Designing a nanobody against archaeal elongation factor 1-beta

A surface that mixes carboxylates with exposed hydrophobic side chains poses an awkward problem: a binder has to cover the greasy parts without stripping water from charges it cannot compensate. This site on elongation factor 1-beta from Methanococcus maripaludis is such a surface, with valines and leucines on its strands and acidic residues among and around them. All structures and binding effects described here were predicted by computation, and none was measured in a laboratory.

Target sequence: MATVIAKVKVMPTSPEVDKESLKATLKELVENNDAKCRGVSDEPLAFGLYTVFVMVEMEEKEGGMDPIEEAMNALENVESAEVVELSLV

Starting nanobody: QVQLQESGGGLVQAGDSLRLSCTTSGSTLGFVQMGWFRQAPGEEREFGASITRSGRTNYADSVKGRFTISRDNAKNTVYLQMNSLKAEDTAVYYCAASRLLDGFTLGTVNYWGQGTQVTVSS

Numbering runs sequentially along each chain and follows no antibody scheme. In the starting model, CDR3 lay along a target strand, with binder R99 and L101 making main-chain hydrogen bonds to target L86 and V84. CDR1 reached from that strand to the target's E60 loop, while R53 and R56 in CDR2 met acidic side chains. This design was the first lead, and each mutant was made from, and compared with, the lead of the moment.

L29F, in CDR1, left predicted affinity about the same. The leucine had rested against target V4, L86, S87 and L88, with a backbone hydrogen bond to E60. The phenylalanine kept V4 and L86 and reached target M58, E59, E60, G64 and M65, but the hydrogen bond disappeared, as did the packing of binder T28 against E60. Gains and losses may have cancelled, and the starting design remained the current lead.

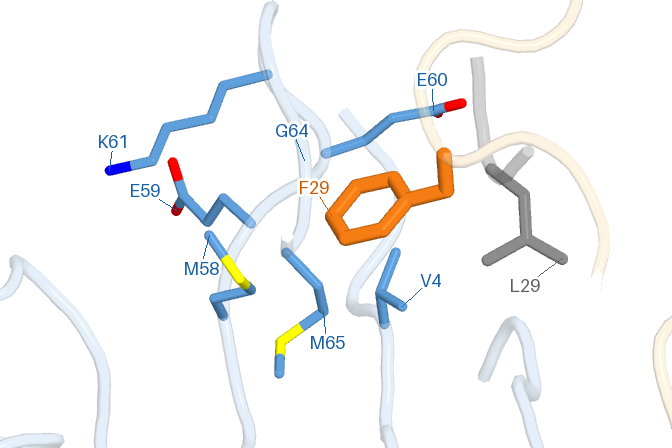
L29F, with the old side chain in gray, the new one in orange and target residues, including V4, M58, E60 and M65, in blue. Throughout, dashed lines are the polar contacts of just the one model drawn; the text goes by what most predictions agree on, which may be fewer bonds.

T28F+R56L+R99I was predicted to bind worse. Binder T28 had hydrogen-bonded to target E60, R56 had formed a salt bridge with target E82, and R99 had paired with target L86. The mutant could not be placed reliably. Taking polar partners away from carboxylates was a plausible cost, though no single substitution could be blamed.

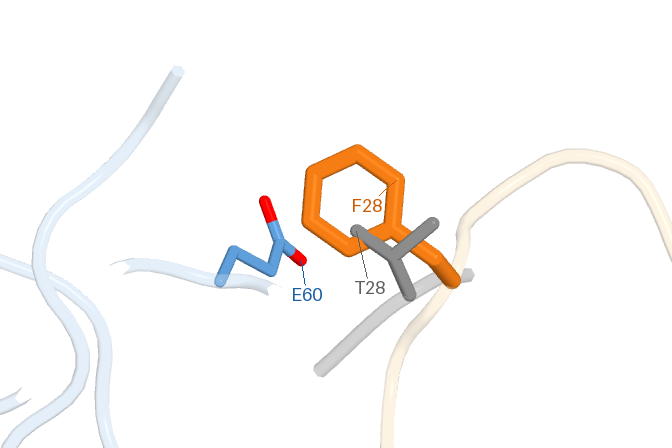
T28F beside target E60, with the mutant laid onto the earlier design's pose.

With V32P, predicted affinity decreased. This CDR1 valine had sat against the target strand from V83 to L86, and no dependable pose emerged for the proline. Proline restricts the backbone and removes its amide hydrogen, which the loop may have tolerated poorly in this sequence background.

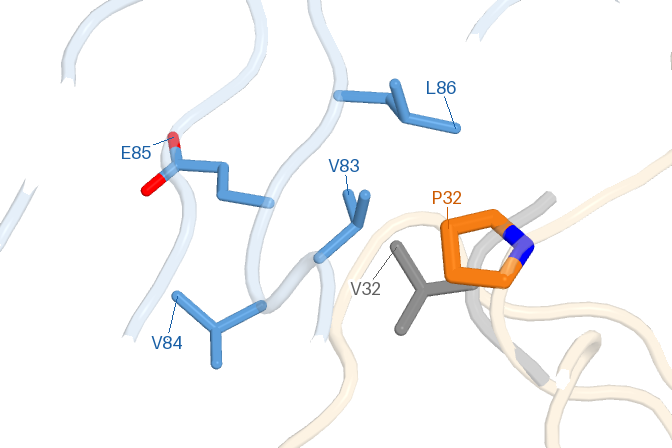
V32P superimposed on the earlier pose, next to target V83 through L86.

V32L+R99N+L101R was predicted to weaken binding. All the replaced residues had touched the same target strand, with binder L101 lying against target E82 and V84. An arginine near E82 might look attractive, but there was no credible complex in which to check for a salt bridge.

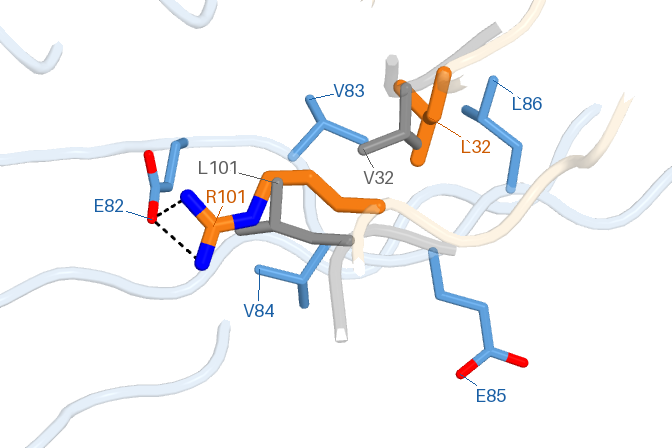
V32L and L101R with the target strand from E82 to L86.

The R53Y+R99N mutant was predicted to bind worse, and its orientation was uncertain. Binder R53 had formed salt bridges with D66 and E69 on the target helix and touched target V83. A bulky, neutral tyrosine may have suited those carboxylates poorly, and the short asparagine may also have covered target L86 less well than R99 had.

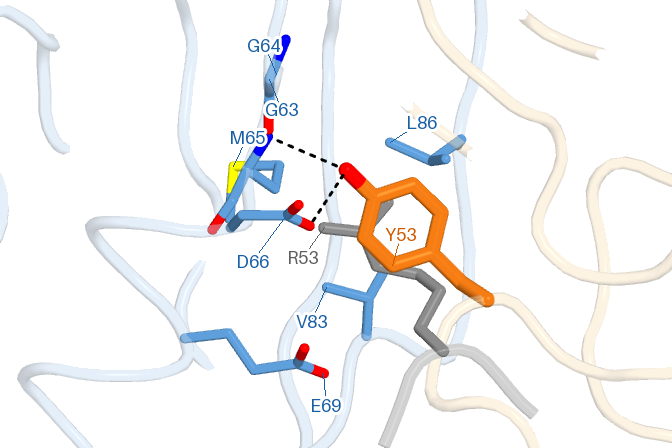
R53Y near target M65, D66, E69 and V83.

V32T lowered predicted affinity. Threonine is nearly the shape of valine, but would bring a hydroxyl to the spot against target V83 through L86. Burying that polar group may have been costly, although no trustworthy pose was available to confirm it.

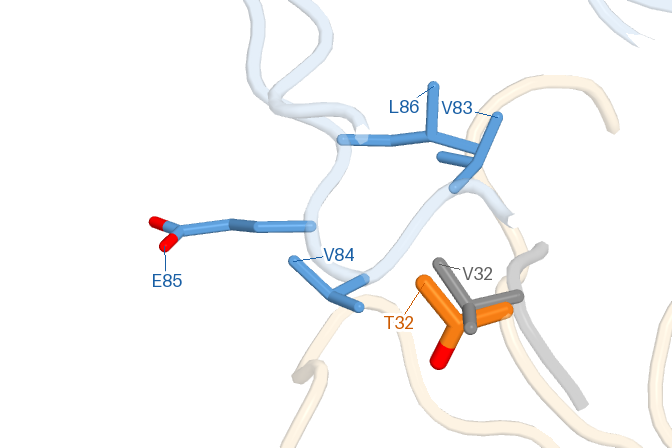
V32T laid onto the earlier pose alongside target V83, V84, E85 and L86.

F31R, also in CDR1, was predicted to weaken binding. The phenylalanine had only grazed target L86, and the mutant had no well-defined placement, so the contacts did not explain the result. The ring may have helped support its own loop.

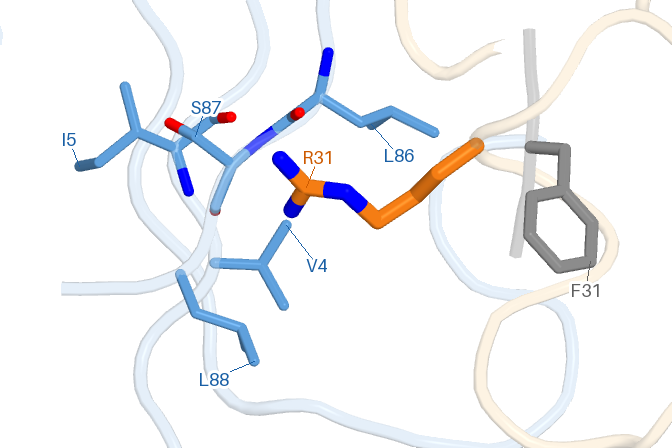
F31R overlaid on the earlier pose, near target V4, L86 and L88.

For V32I+R99S+L101T, predicted affinity fell. The original side chains had together covered the target strand from E82 to L86, and the mutant found no convincing fit. Serine and threonine can make the same backbone hydrogen bonds as their predecessors, so lost side-chain packing was one possible cause, inseparable here from the effect of the isoleucine.

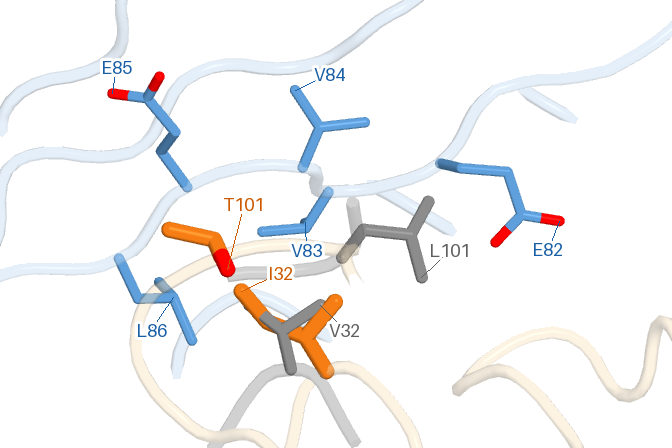
V32I and L101T beside target residues E82 through L86.

The L29P mutant was predicted to bind worse. Binder L29 had contacted the hydrophobic patch around target V4 and L86 and hydrogen-bonded through its backbone to target E60. Proline has less reach and cannot donate a backbone hydrogen bond, and either might explain why no reliable complex emerged.

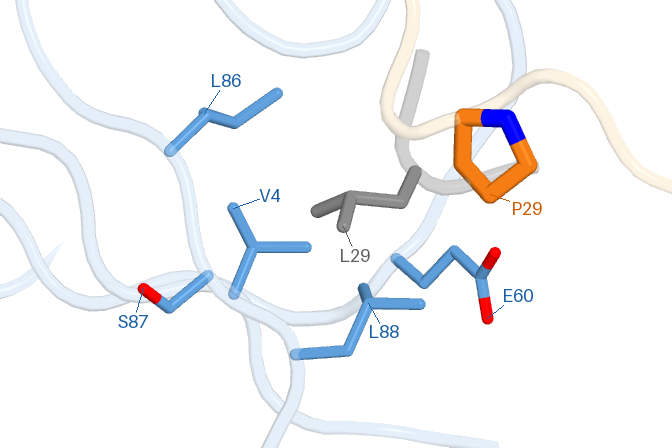
L29P with target V4, E60, L86 and L88.

R53S+L100P decreased predicted affinity and left the binding mode unresolved. Serine removed the charge that had paired with target D66 and E69. Proline replaced a leucine that had leaned on target E85, between the strand-pairing residues of CDR3, where it could have distorted the backbone.

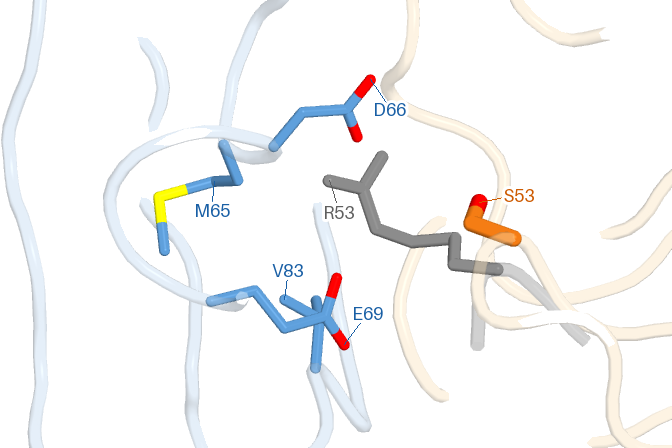
R53S placed on the earlier pose, with target M65, D66, E69 and V83.

L101F was predicted to weaken binding. The leucine had fitted against target E82 and V84 while its main chain paired with V84. The mutant's contacts could not be assigned, but a larger, rigid ring may have been hard to accommodate with the backbones so close.

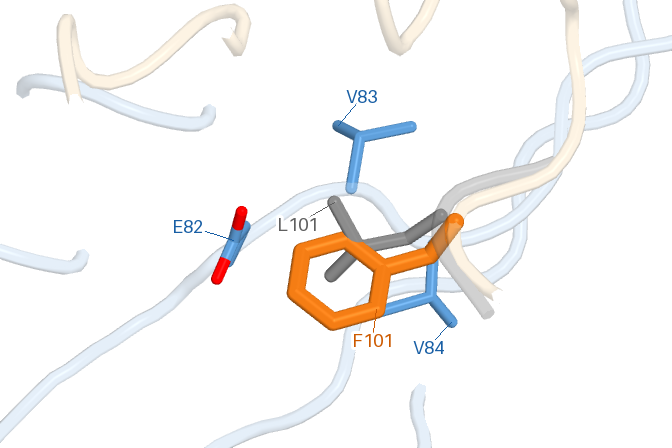
L101F next to target E82, V83 and V84.

With L29Y+R53F, the nanobody was predicted to bind worse, and no secure pose was found. Tyrosine would bring a hydroxyl toward the patch around target V4 that the leucine had covered, while phenylalanine could offer no polar partner to target D66 or E69. Either could have contributed.

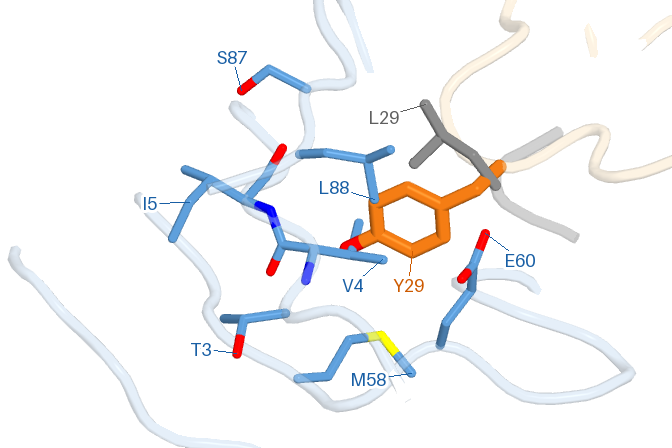
L29Y superimposed on the earlier pose, among target V4, M58, E60 and L88.

R99K reduced predicted affinity. The arginine had contacted target L86 through both packing and backbone pairing, whereas the lysine mutant could not be positioned with any certainty. Keeping a positive charge at this position was apparently not enough.

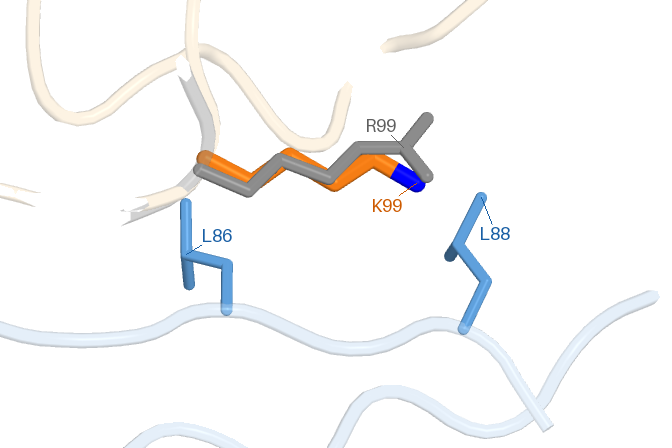
R99K beside target L86 and L88.

The V32Y mutant was predicted to bind worse. The compact valine had nestled against target V83 through L86, where there may have been too little room for a tyrosine ring. The modelled complex was too uncertain to show any new contacts.

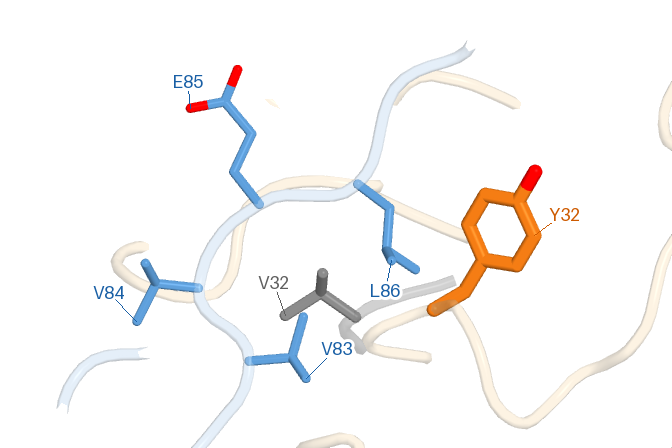
V32Y laid onto the earlier pose, beside target V83, V84, E85 and L86.

S54R, in CDR2, was predicted to strengthen binding. The serine had scarcely reached target E82, but the arginine lay against target E69, N73 and E82, spanning helix and strand. Its length and positive charge probably both suited this acidic spot. The mutant became the current lead, and R54 was carried forward.

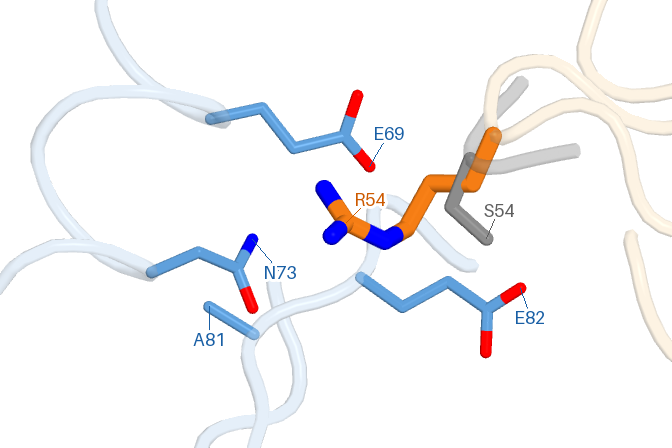
S54R with target E69, N73, A81 and E82.

G30Y+R53L caused a large drop in predicted affinity, with no reliable placement. Binder G30, in CDR1, had only brushed target L86, and tyrosine would add bulk while limiting the loop's flexibility. Leucine could not replace the salt bridges from binder R53 to target D66 and E69. Either substitution, or both, may have been responsible.

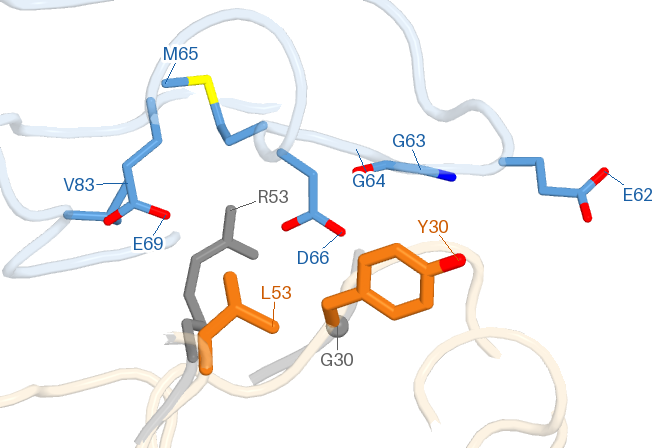
R53L and G30Y overlaid on the earlier pose, with target M65, D66, E69 and V83.

V32P+R99L was predicted to bind far better. In the current lead, binder V32 had touched target V83, E85 and L86, whereas the proline touched only L86. Binder L99 kept the arginine's backbone pairing and packing with L86, so the contacts alone did not explain the gain. Leucine may have been a better neighbor for that hydrophobic residue, and proline may have steadied CDR1. Since V32P alone had lowered predicted affinity in the starting design, its acceptance here presumably depended on L99, R54 or both. This mutant became the current lead, carrying both substitutions forward.

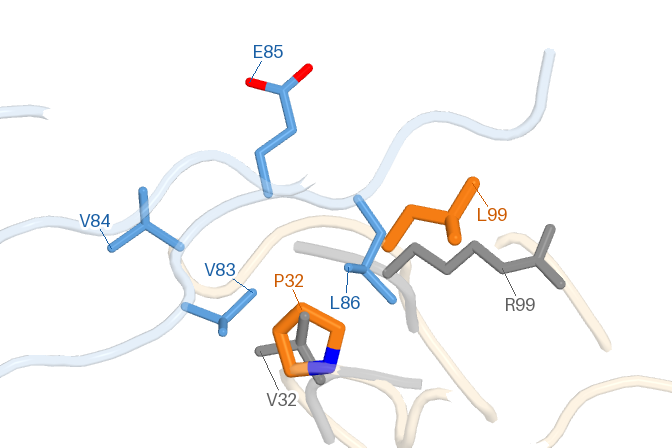
V32P and R99L along target V83 through L86.

With S27Y+Y111R, predicted affinity decreased sharply. Binder S27, in CDR1, had hydrogen-bonded to target E60, while the tyrosine merely rested against it, and binder R53 also lost its contact with target V83. At position 111 in CDR3, old and new side chains alike hardly reached target L88. The lost hydrogen bond was a plausible cause, although an effect of R111 on the nanobody's own structure could not be excluded.

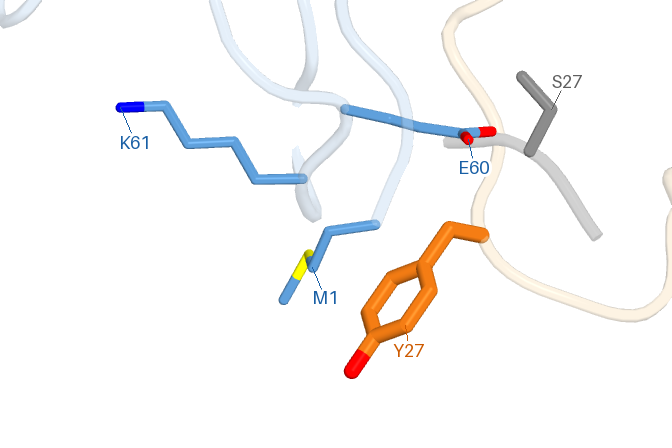
S27Y near target M1, E60 and K61.

L29F+Q33R+R53H increased predicted affinity. In the current lead, binder L29 already lay against target V4, M58, E60 and G64, and phenylalanine kept these while adding M65 and L86. That altered setting may have suited the ring better than the starting design had. Histidine traded the arginine's salt bridges and its contact with target V83 for a hydrogen bond to target D66, and binder L99 gained packing against target L88. Position 33, in CDR1, made no consistent target contact before or after. No substitution could be credited alone, and all three were kept.

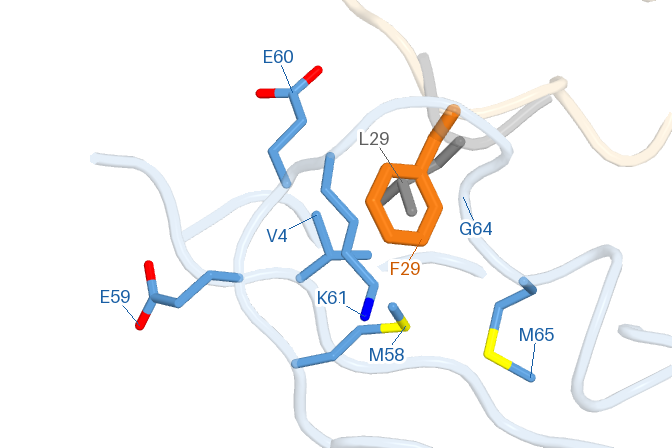
L29F among target V4, M58, E60, G64 and M65.

That mutant was the best design overall. It carried L29F+V32P+Q33R+R53H+S54R+R99L, had a confidently modelled interface and was predicted to bind far better than the starting nanobody.

Final nanobody: QVQLQESGGGLVQAGDSLRLSCTTSGSTFGFPRMGWFRQAPGEEREFGASITHRGRTNYADSVKGRFTISRDNAKNTVYLQMNSLKAEDTAVYYCAASLLLDGFTLGTVNYWGQGTQVTVSS

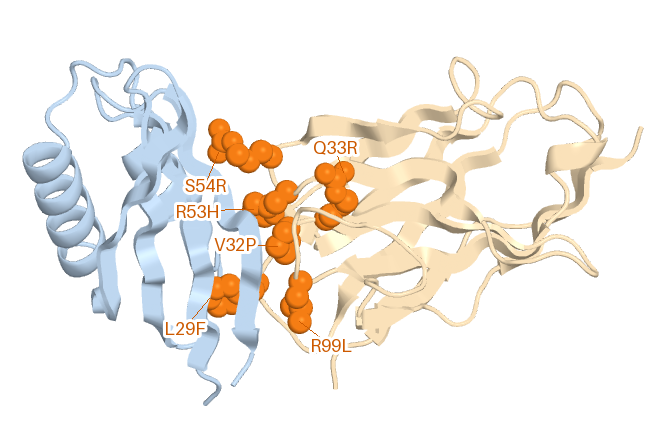
The whole final complex, with the target in pale blue, the binder in pale orange and the side chains that differ from the start as orange spheres.

Taken together, the predictions favored a binder that paired its CDR3 backbone with target V84 and L86 and covered that strand with leucines at positions 99 to 101. In CDR1 they favored a large hydrophobic residue at 29, against target V4, M58 and M65, and a compact nonpolar one at 32, where proline succeeded only alongside R54 and L99. Around this core, the target's acids were best met by polar partners: binder S27 and T28 hydrogen-bonding to the E60 loop, histidine or arginine at 53 facing D66, and R54 and R56 forming salt bridges with E69 and E82, respectively.

The predictions disfavored proline at binder position 29, arginine at 31, polar or bulky residues at 32, lysine at 99 and phenylalanine at 101. They also argued against replacing the polar rim with large, greasy side chains, although that evidence came only from combined substitutions.